# Designing a minibinder for a Pseudomonas DUF4279 protein

The target is a DUF4279 domain-containing protein from an unclassified Pseudomonas.

Target sequence: MINKKYYIVSAIYAKGDNLNPEEVSSALRLTPTETRSKGALKFLPNGEEIVAPIGLWELREESYSESLDEFIVELIRKYHLIGERKSSLSSVEEFFLDLFISVVSYSDTDTNLVFTLRPDTIVKMNEIGIPIKFTINISADG

Starting binder: MKGKKSTTFVLTKDEDGKIFLEVTLNGTDEYATFEWNPEEQEYELISKSDDADFVLSIFNKLFN

Predicted complex (target, then binder):
Amino acid sequence: MINKKYYIVSAIYAKGDNLNPEEVSSALRLTPTETRSKGALKFLPNGEEIVAPIGLWELREESYSESLDEFIVELIRKYHLIGERKSSLSSVEEFFLDLFISVVSYSDTDTNLVFTLRPDTIVKMNEIGIPIKFTINISADG
Amino acid sequence: MKGKKSTTFVLTKDEDGKIFLEVTLNGTDEYATFEWNPEEQEYELISKSDDADFVLSIFNKLFN
């Protein structure tokens, strides 16, 4: 029984050399899943240091969905993505929505996995106030 | 080459409010770029690589 067609990793990213994550959270009225300030240290298991090259504010989720249309509409509602007020902070140099979409249910006998967006969904995506990057992975049988 | 193919779409707006969609077949130079026509409610092709068959096929599956 296959009820989920897509595995989706979604993230809202804000980045900047002088980014203050608390100001971003306040302005967006959202709670991030990860933040970093530029210069923050992270140690690898071998003892080497990694220095954060830029400040980061990330709200990341992973989910399964049967419908791209329904997922996108719910994402817009959940994160209040319509409008230009989403990033007015001067410390945010880069601000975007990133979707990584993997097609979970695939077979050669599925004549065509249907992933067409409805026209009203496309219009809503065009109304999102930040750039959108999305990547679709389709595995070829072989 | 015959395994998983990954296609990235980047939707942006310029300062005049024009909406653009850039479609790229990852790992290659294949691309197509579209501009949104609000009157017709469709994306119109404005540039592409010499060979764009795959990205155009994926675009058509998503956007009709």

All structures and binding outcomes here are computed predictions, not measurements.

## The binder's helix and nearby strands

Is Tyr43His with Lys61Phe positive, negative or null for predicted affinity? Strongly negative against the starting design, which remains the current lead. In the binder's fourth strand, His43 loses tyrosine's hydrogen bond to target Asn126. In the helix, Phe61 keeps a backbone hydrogen bond to target Thr116 but loses lysine's contact with Phe115. Either loss could matter.

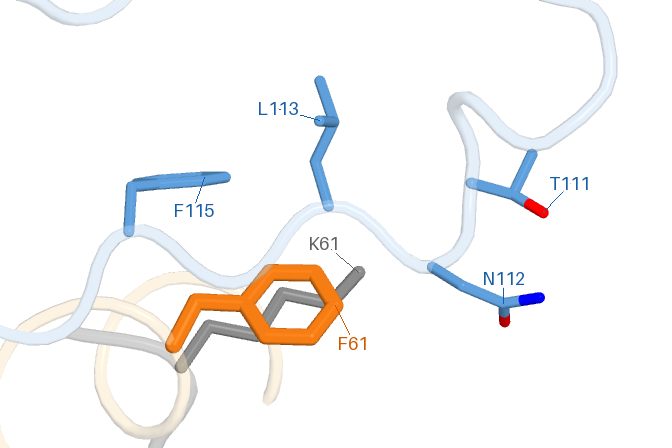
Lys61Phe near target Asn112 and Phe115, with the old side chain gray, the new one orange and target residues blue. The close-ups each come from a single predicted structure, whose polar contacts are dashed; a bond that most other predictions lack is treated as absent in the text.

Would a mutant carrying Leu11Gly and Leu62Tyr beat the current lead? Probably not; it is predicted to fall far short and cannot be placed reliably on the target. Glycine removes a first-strand side chain that touched target Ile132. Tyrosine adds bulk and a hydroxyl where the helix meets the target's hydrophobic Phe115, Leu117, Phe134 and Ile136.

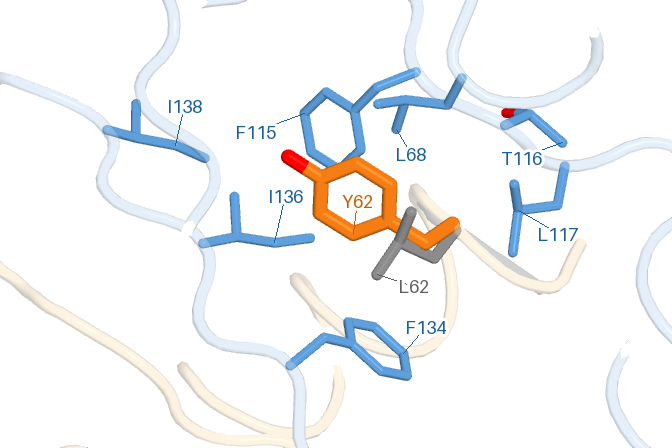
Leu62Tyr, laid onto the earlier design's pose, with target Phe115, Leu117, Phe134 and Ile136.

Is Lys2Arg with Leu62Phe a neutral change? No, it is predicted to be detrimental. Loop residue 2 loses a faint contact with target Ala140. Phe62 reaches target Leu68 and keeps Phe115 and Ile136, but gives up side-chain contact with Leu117 and Phe134, suggesting that a rigid ring fits awkwardly.

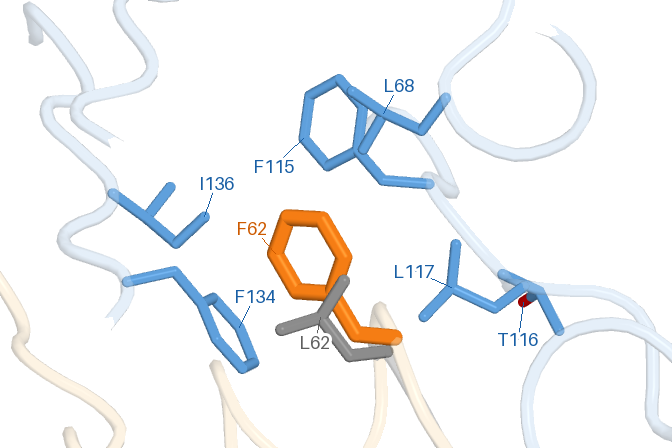
Leu62Phe with target Leu68, Phe115, Leu117, Phe134 and Ile136.

## The paired strand and the helix beside it

In which direction do Lys5Arg and Thr7Val push predicted binding? Upward, and this mutant becomes the current lead. Both first-strand positions keep their backbone hydrogen bonds, to target Ile138 and Ile136 respectively. Valine replaces threonine's hydroxyl with a methyl and touches Ile138, plausibly a better hydrophobic match, although that contact does not persist in later models and arginine may contribute.

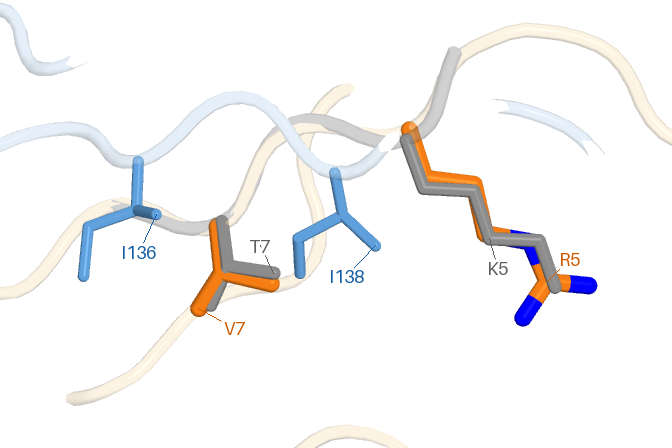
Lys5Arg and Thr7Val with target Ile136 and Ile138.

Does Val23Ala with Leu62Met enhance predicted affinity, reduce it or leave it alone? It enhances it, and this mutant, with Arg5 and Val7 retained, becomes the current lead. Second-strand residue 23 has no stable target contact either way. Met62 keeps target Phe115, Leu117 and Phe134 and restores contact with Ile136, while binder Leu21 and Ile58 now reach Phe134 and Phe115 respectively. Methionine's flexibility may help, as may internal repacking around alanine.

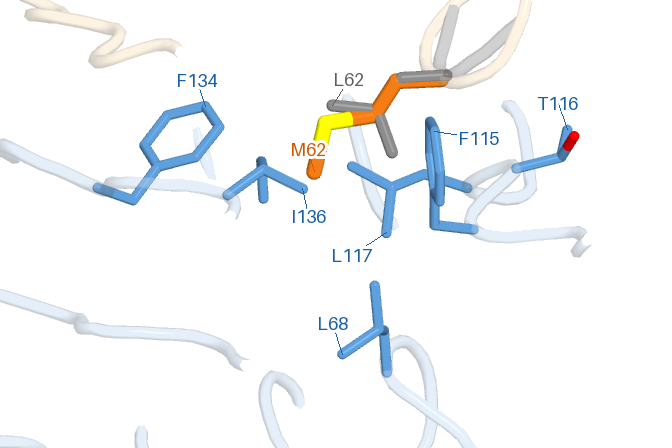
Leu62Met with target Phe115, Leu117, Phe134 and Ile136.

Do Val7Ile and Asn64Tyr disrupt association with the target? Yes, modelled association weakens. Ile7 keeps the backbone bond to target Ile136 and touches Ile138, but terminal Tyr64 loses a glancing contact with Thr116, and binder Lys61 leaves target Phe115. These small shifts do not clearly explain the decline.

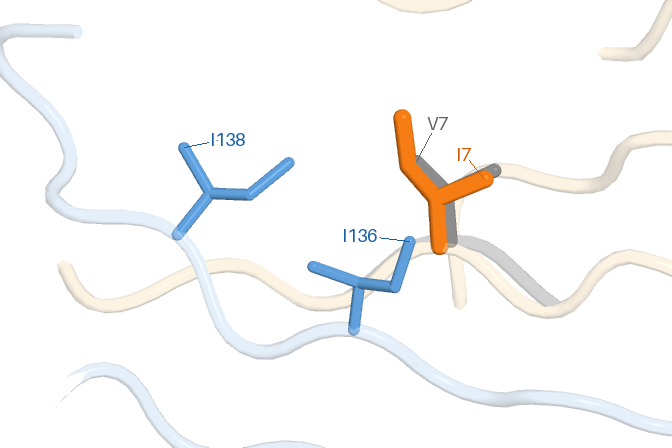
Val7Ile with target Ile136 and Ile138.

Do Val7Ser and Ile58Tyr rate as positive, negative or null? Strongly negative for predicted affinity. Ser7 preserves the backbone bond to target Ile136, but serine is polar and less inclined to form strands. In the helix, Tyr58 keeps target Ile138 but loses Phe115, so both mutations may erode the hydrophobic surface.

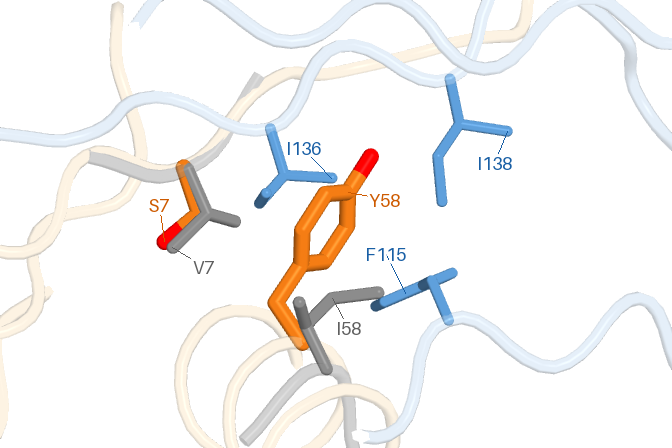
Val7Ser and Ile58Tyr with target Phe115, Ile136 and Ile138.

If built, would the mutant with Leu11Met and Asn64Gln outperform the current lead? Probably not; its predicted binding is weaker. Met11 adds target Phe134 to leucine's Met125 and Ile132, and Gln64 still only grazes Thr116. However, binder Lys13 loses its hydrogen bond to the target's Asn126 backbone, and binder Ile58 leaves Phe115, perhaps outweighing the gain.

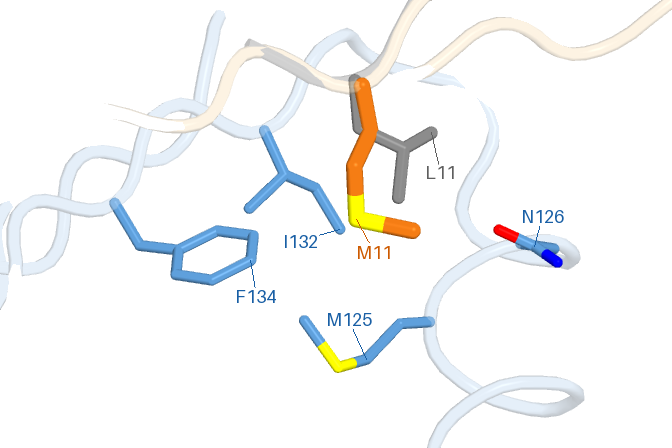
Leu11Met with target Met125, Asn126, Ile132 and Phe134.

Is Leu11Asp with Ile58Tyr neutral for binding? No, it is predicted to be highly detrimental, leaving no dependable binding arrangement. Aspartate puts a charge where leucine met target Met125 and Ile132, and burying it would probably be costly. Tyr58 also featured in an earlier steep decline, so the blame may be shared.

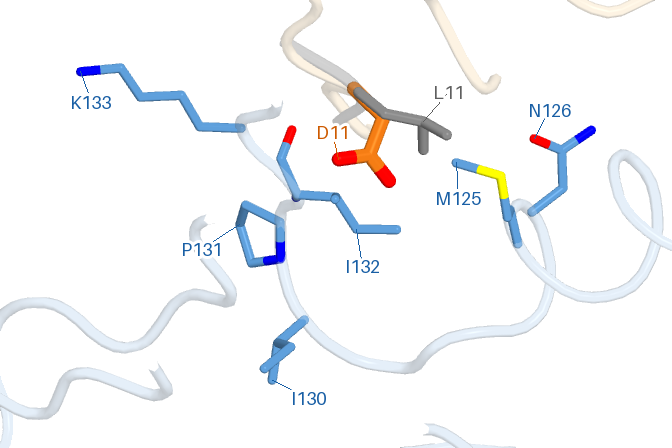
Leu11Asp, laid onto the earlier design's pose, with target Met125 and Ile132.

## Around the hydrophobic center

Which way do Thr8Asn and Phe63Trp move predicted binding? Sharply downward. In the first strand, Asn8 loses threonine's hydrogen bond to target Thr135 and its contact with Lys133. At the helix end, Trp63 adds target Leu117 and Met125 to Ile122 and Phe134. Yet binder Lys13, Leu21 and Ile58 all lose contacts, so the larger ring may wedge the surfaces apart.

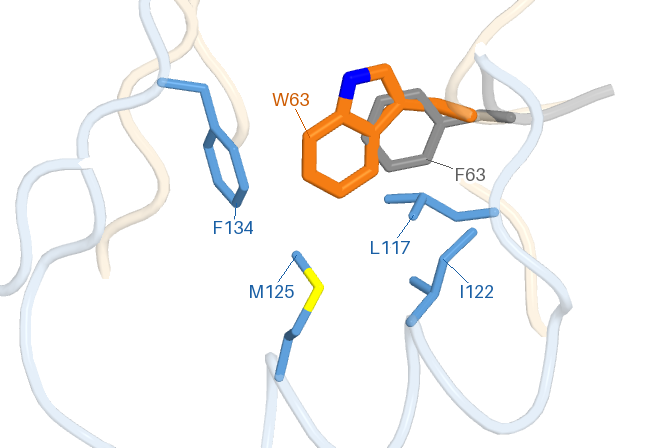
Phe63Trp with target Leu117, Ile122, Met125 and Phe134.

Is Lys4Arg with Phe54Tyr affinity-enhancing, affinity-reducing or affinity-neutral? Predicted to be about neutral, so neither is kept. Loop residue 4 skimmed target Ile138 and now also brushes Asn137 and Ser139, while helix residue 54 loosens its contact with Ile138. These conservative swaps seem tolerated at the periphery.

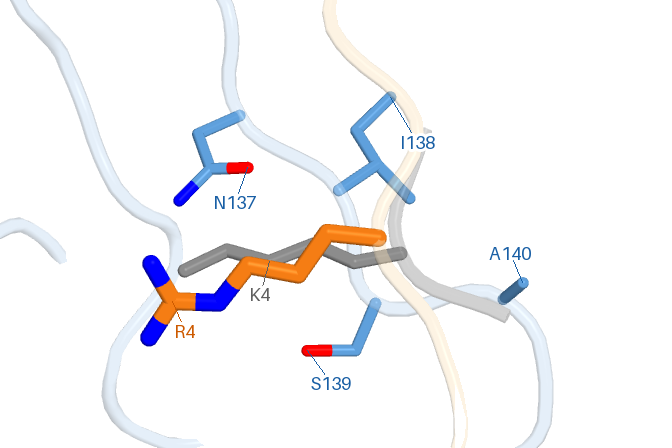
Lys4Arg with target Asn137, Ile138 and Ser139.

Do Ser6Tyr and Lys13Ile disrupt association? Yes, severely in the prediction, which yields no trustworthy placement. Tyrosine puts a large ring where binder Ser6 lay against target Asn137. At the first strand's other end, isoleucine's side chain cannot make lysine's hydrogen bond to the target's Asn126 backbone.

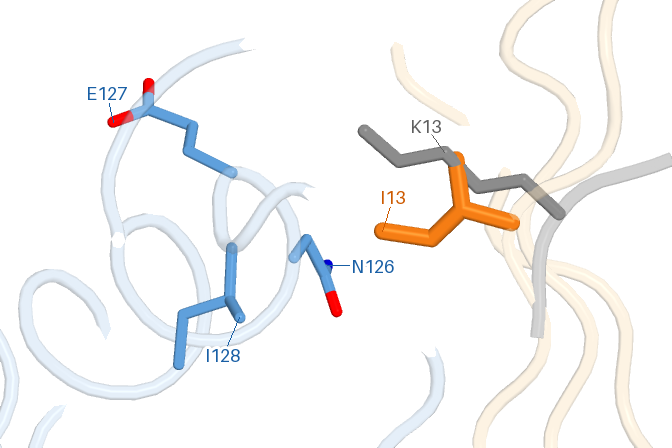
Lys13Ile, laid onto the earlier design's pose, with target Asn126, Glu127 and Ile128.

Are Val7Ala and Leu11His together positive, negative or null? Strongly negative for predicted affinity. Both keep their backbone bonds, to target Ile136 and Ile132 respectively, though alanine offers less hydrophobic surface. His11 trades target Met125 for a hydrogen bond to Asn126, while binder Lys13 loses its own bond there. The new polar contact seems poor compensation.

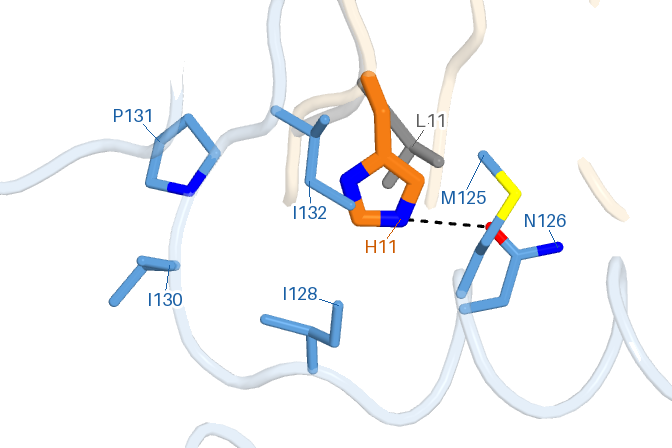
Leu11His with target Met125, Asn126 and Ile132.

## The rim and the helix tip

Would Ser6Gln with Asn26Met beat the current lead? Probably not; the two are predicted to be roughly even, and the lead stands. Gln6 keeps target Asn137 and also reaches Phe100 and Thr135, while loop residue 26 loses a faint touch on Thr135. Added contact here brings no evident net benefit.

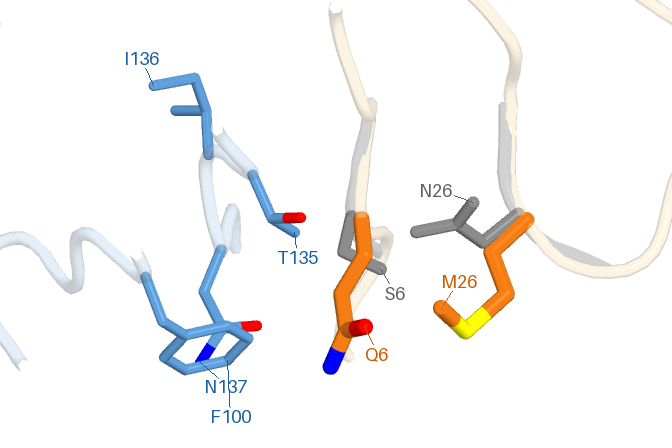
Ser6Gln and Asn26Met with target Phe100, Thr135 and Asn137.

Is Lys61Thr with Met62His a neutral change? No, it is predicted to be very detrimental. Thr61 shifts from target Phe115 to Val114. His62 gains a hydrogen bond to the target's Phe115 backbone but loses side-chain contact with Leu117 and Phe134. Backbone bonds to target Thr116 and Leu117 survive, suggesting that lost hydrophobic packing is the problem.

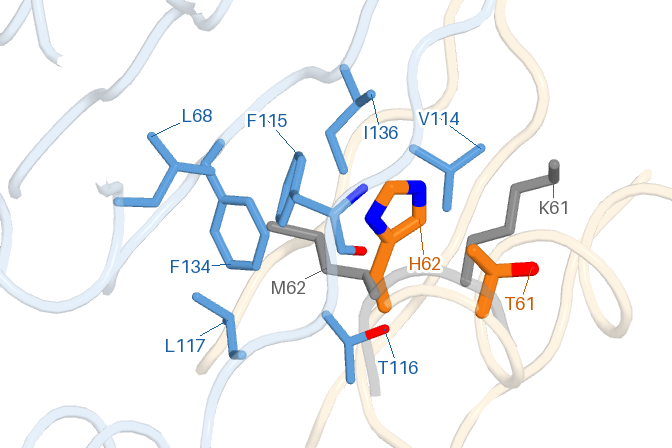
Met62His and Lys61Thr with target Val114, Phe115, Leu117 and Phe134.

In which direction do Lys13Phe and Leu21Phe push predicted binding? Steeply downward. Phe13 rests against target Asn126, Gly129 and Ile130 but forfeits lysine's hydrogen bond. Second-strand Phe21 still touches target Phe134, yet binder Trp36 leaves Val123, and binder Ile58 and Lys61 leave Phe115. The added bulk may disturb the fit.

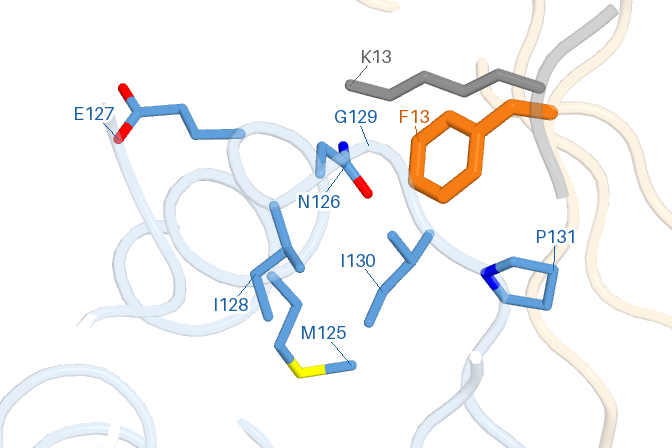
Lys13Phe with target Asn126, Gly129 and Ile130.

## What this target wants from a binder

The best design carries Lys5Arg, Thr7Val, Val23Ala and Leu62Met, and is predicted to bind far better than the starting binder, through a confidently modelled interface.

Final binder: MKGKRSVTFVLTKDEDGKIFLEATLNGTDEYATFEWNPEEQEYELISKSDDADFVLSIFNKMFN

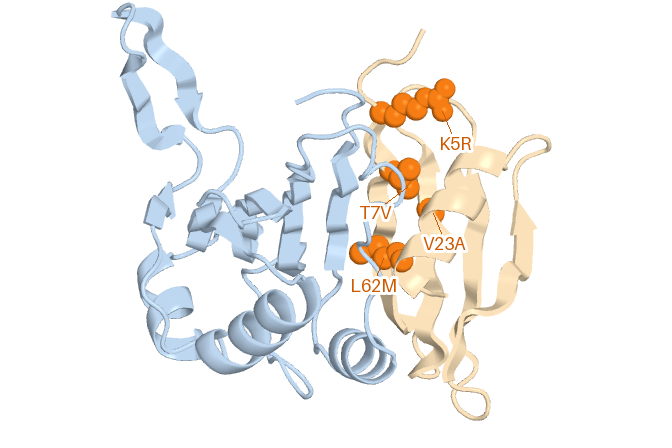
The whole final complex, with the target pale blue, the binder pale orange and side chains that differ from the start as orange spheres.

Because mutations came in pairs, individual preferences are inferences. The predictions favor a binder strand whose residues 5, 7, 9 and 11 pair through the backbone with target Ile138, Ile136, Phe134 and Ile132. Valine suits position 7, and leucine suits 11.

They also favor close hydrophobic packing: binder Ile58, Lys61 and flexible Met62 against target Phe115; Phe9, Leu21, Met62 and Phe63 around target Phe134; and Trp36 against target Ile122 and Val123. Polar side chains worth keeping are binder Thr8, bonded to target Thr135, and Lys13 and Tyr43, bonded to target Asn126. Binder positions 4, 6, 26 and 54 appear to allow some variation.

The predictions argue against rings at binder positions 58 and 62, larger side chains at 21 and 63, glycine or polar residues at 11, and hydrophobic replacements for Lys13. Extra contacts often accompany losses elsewhere, so judge each mutation across the whole interface.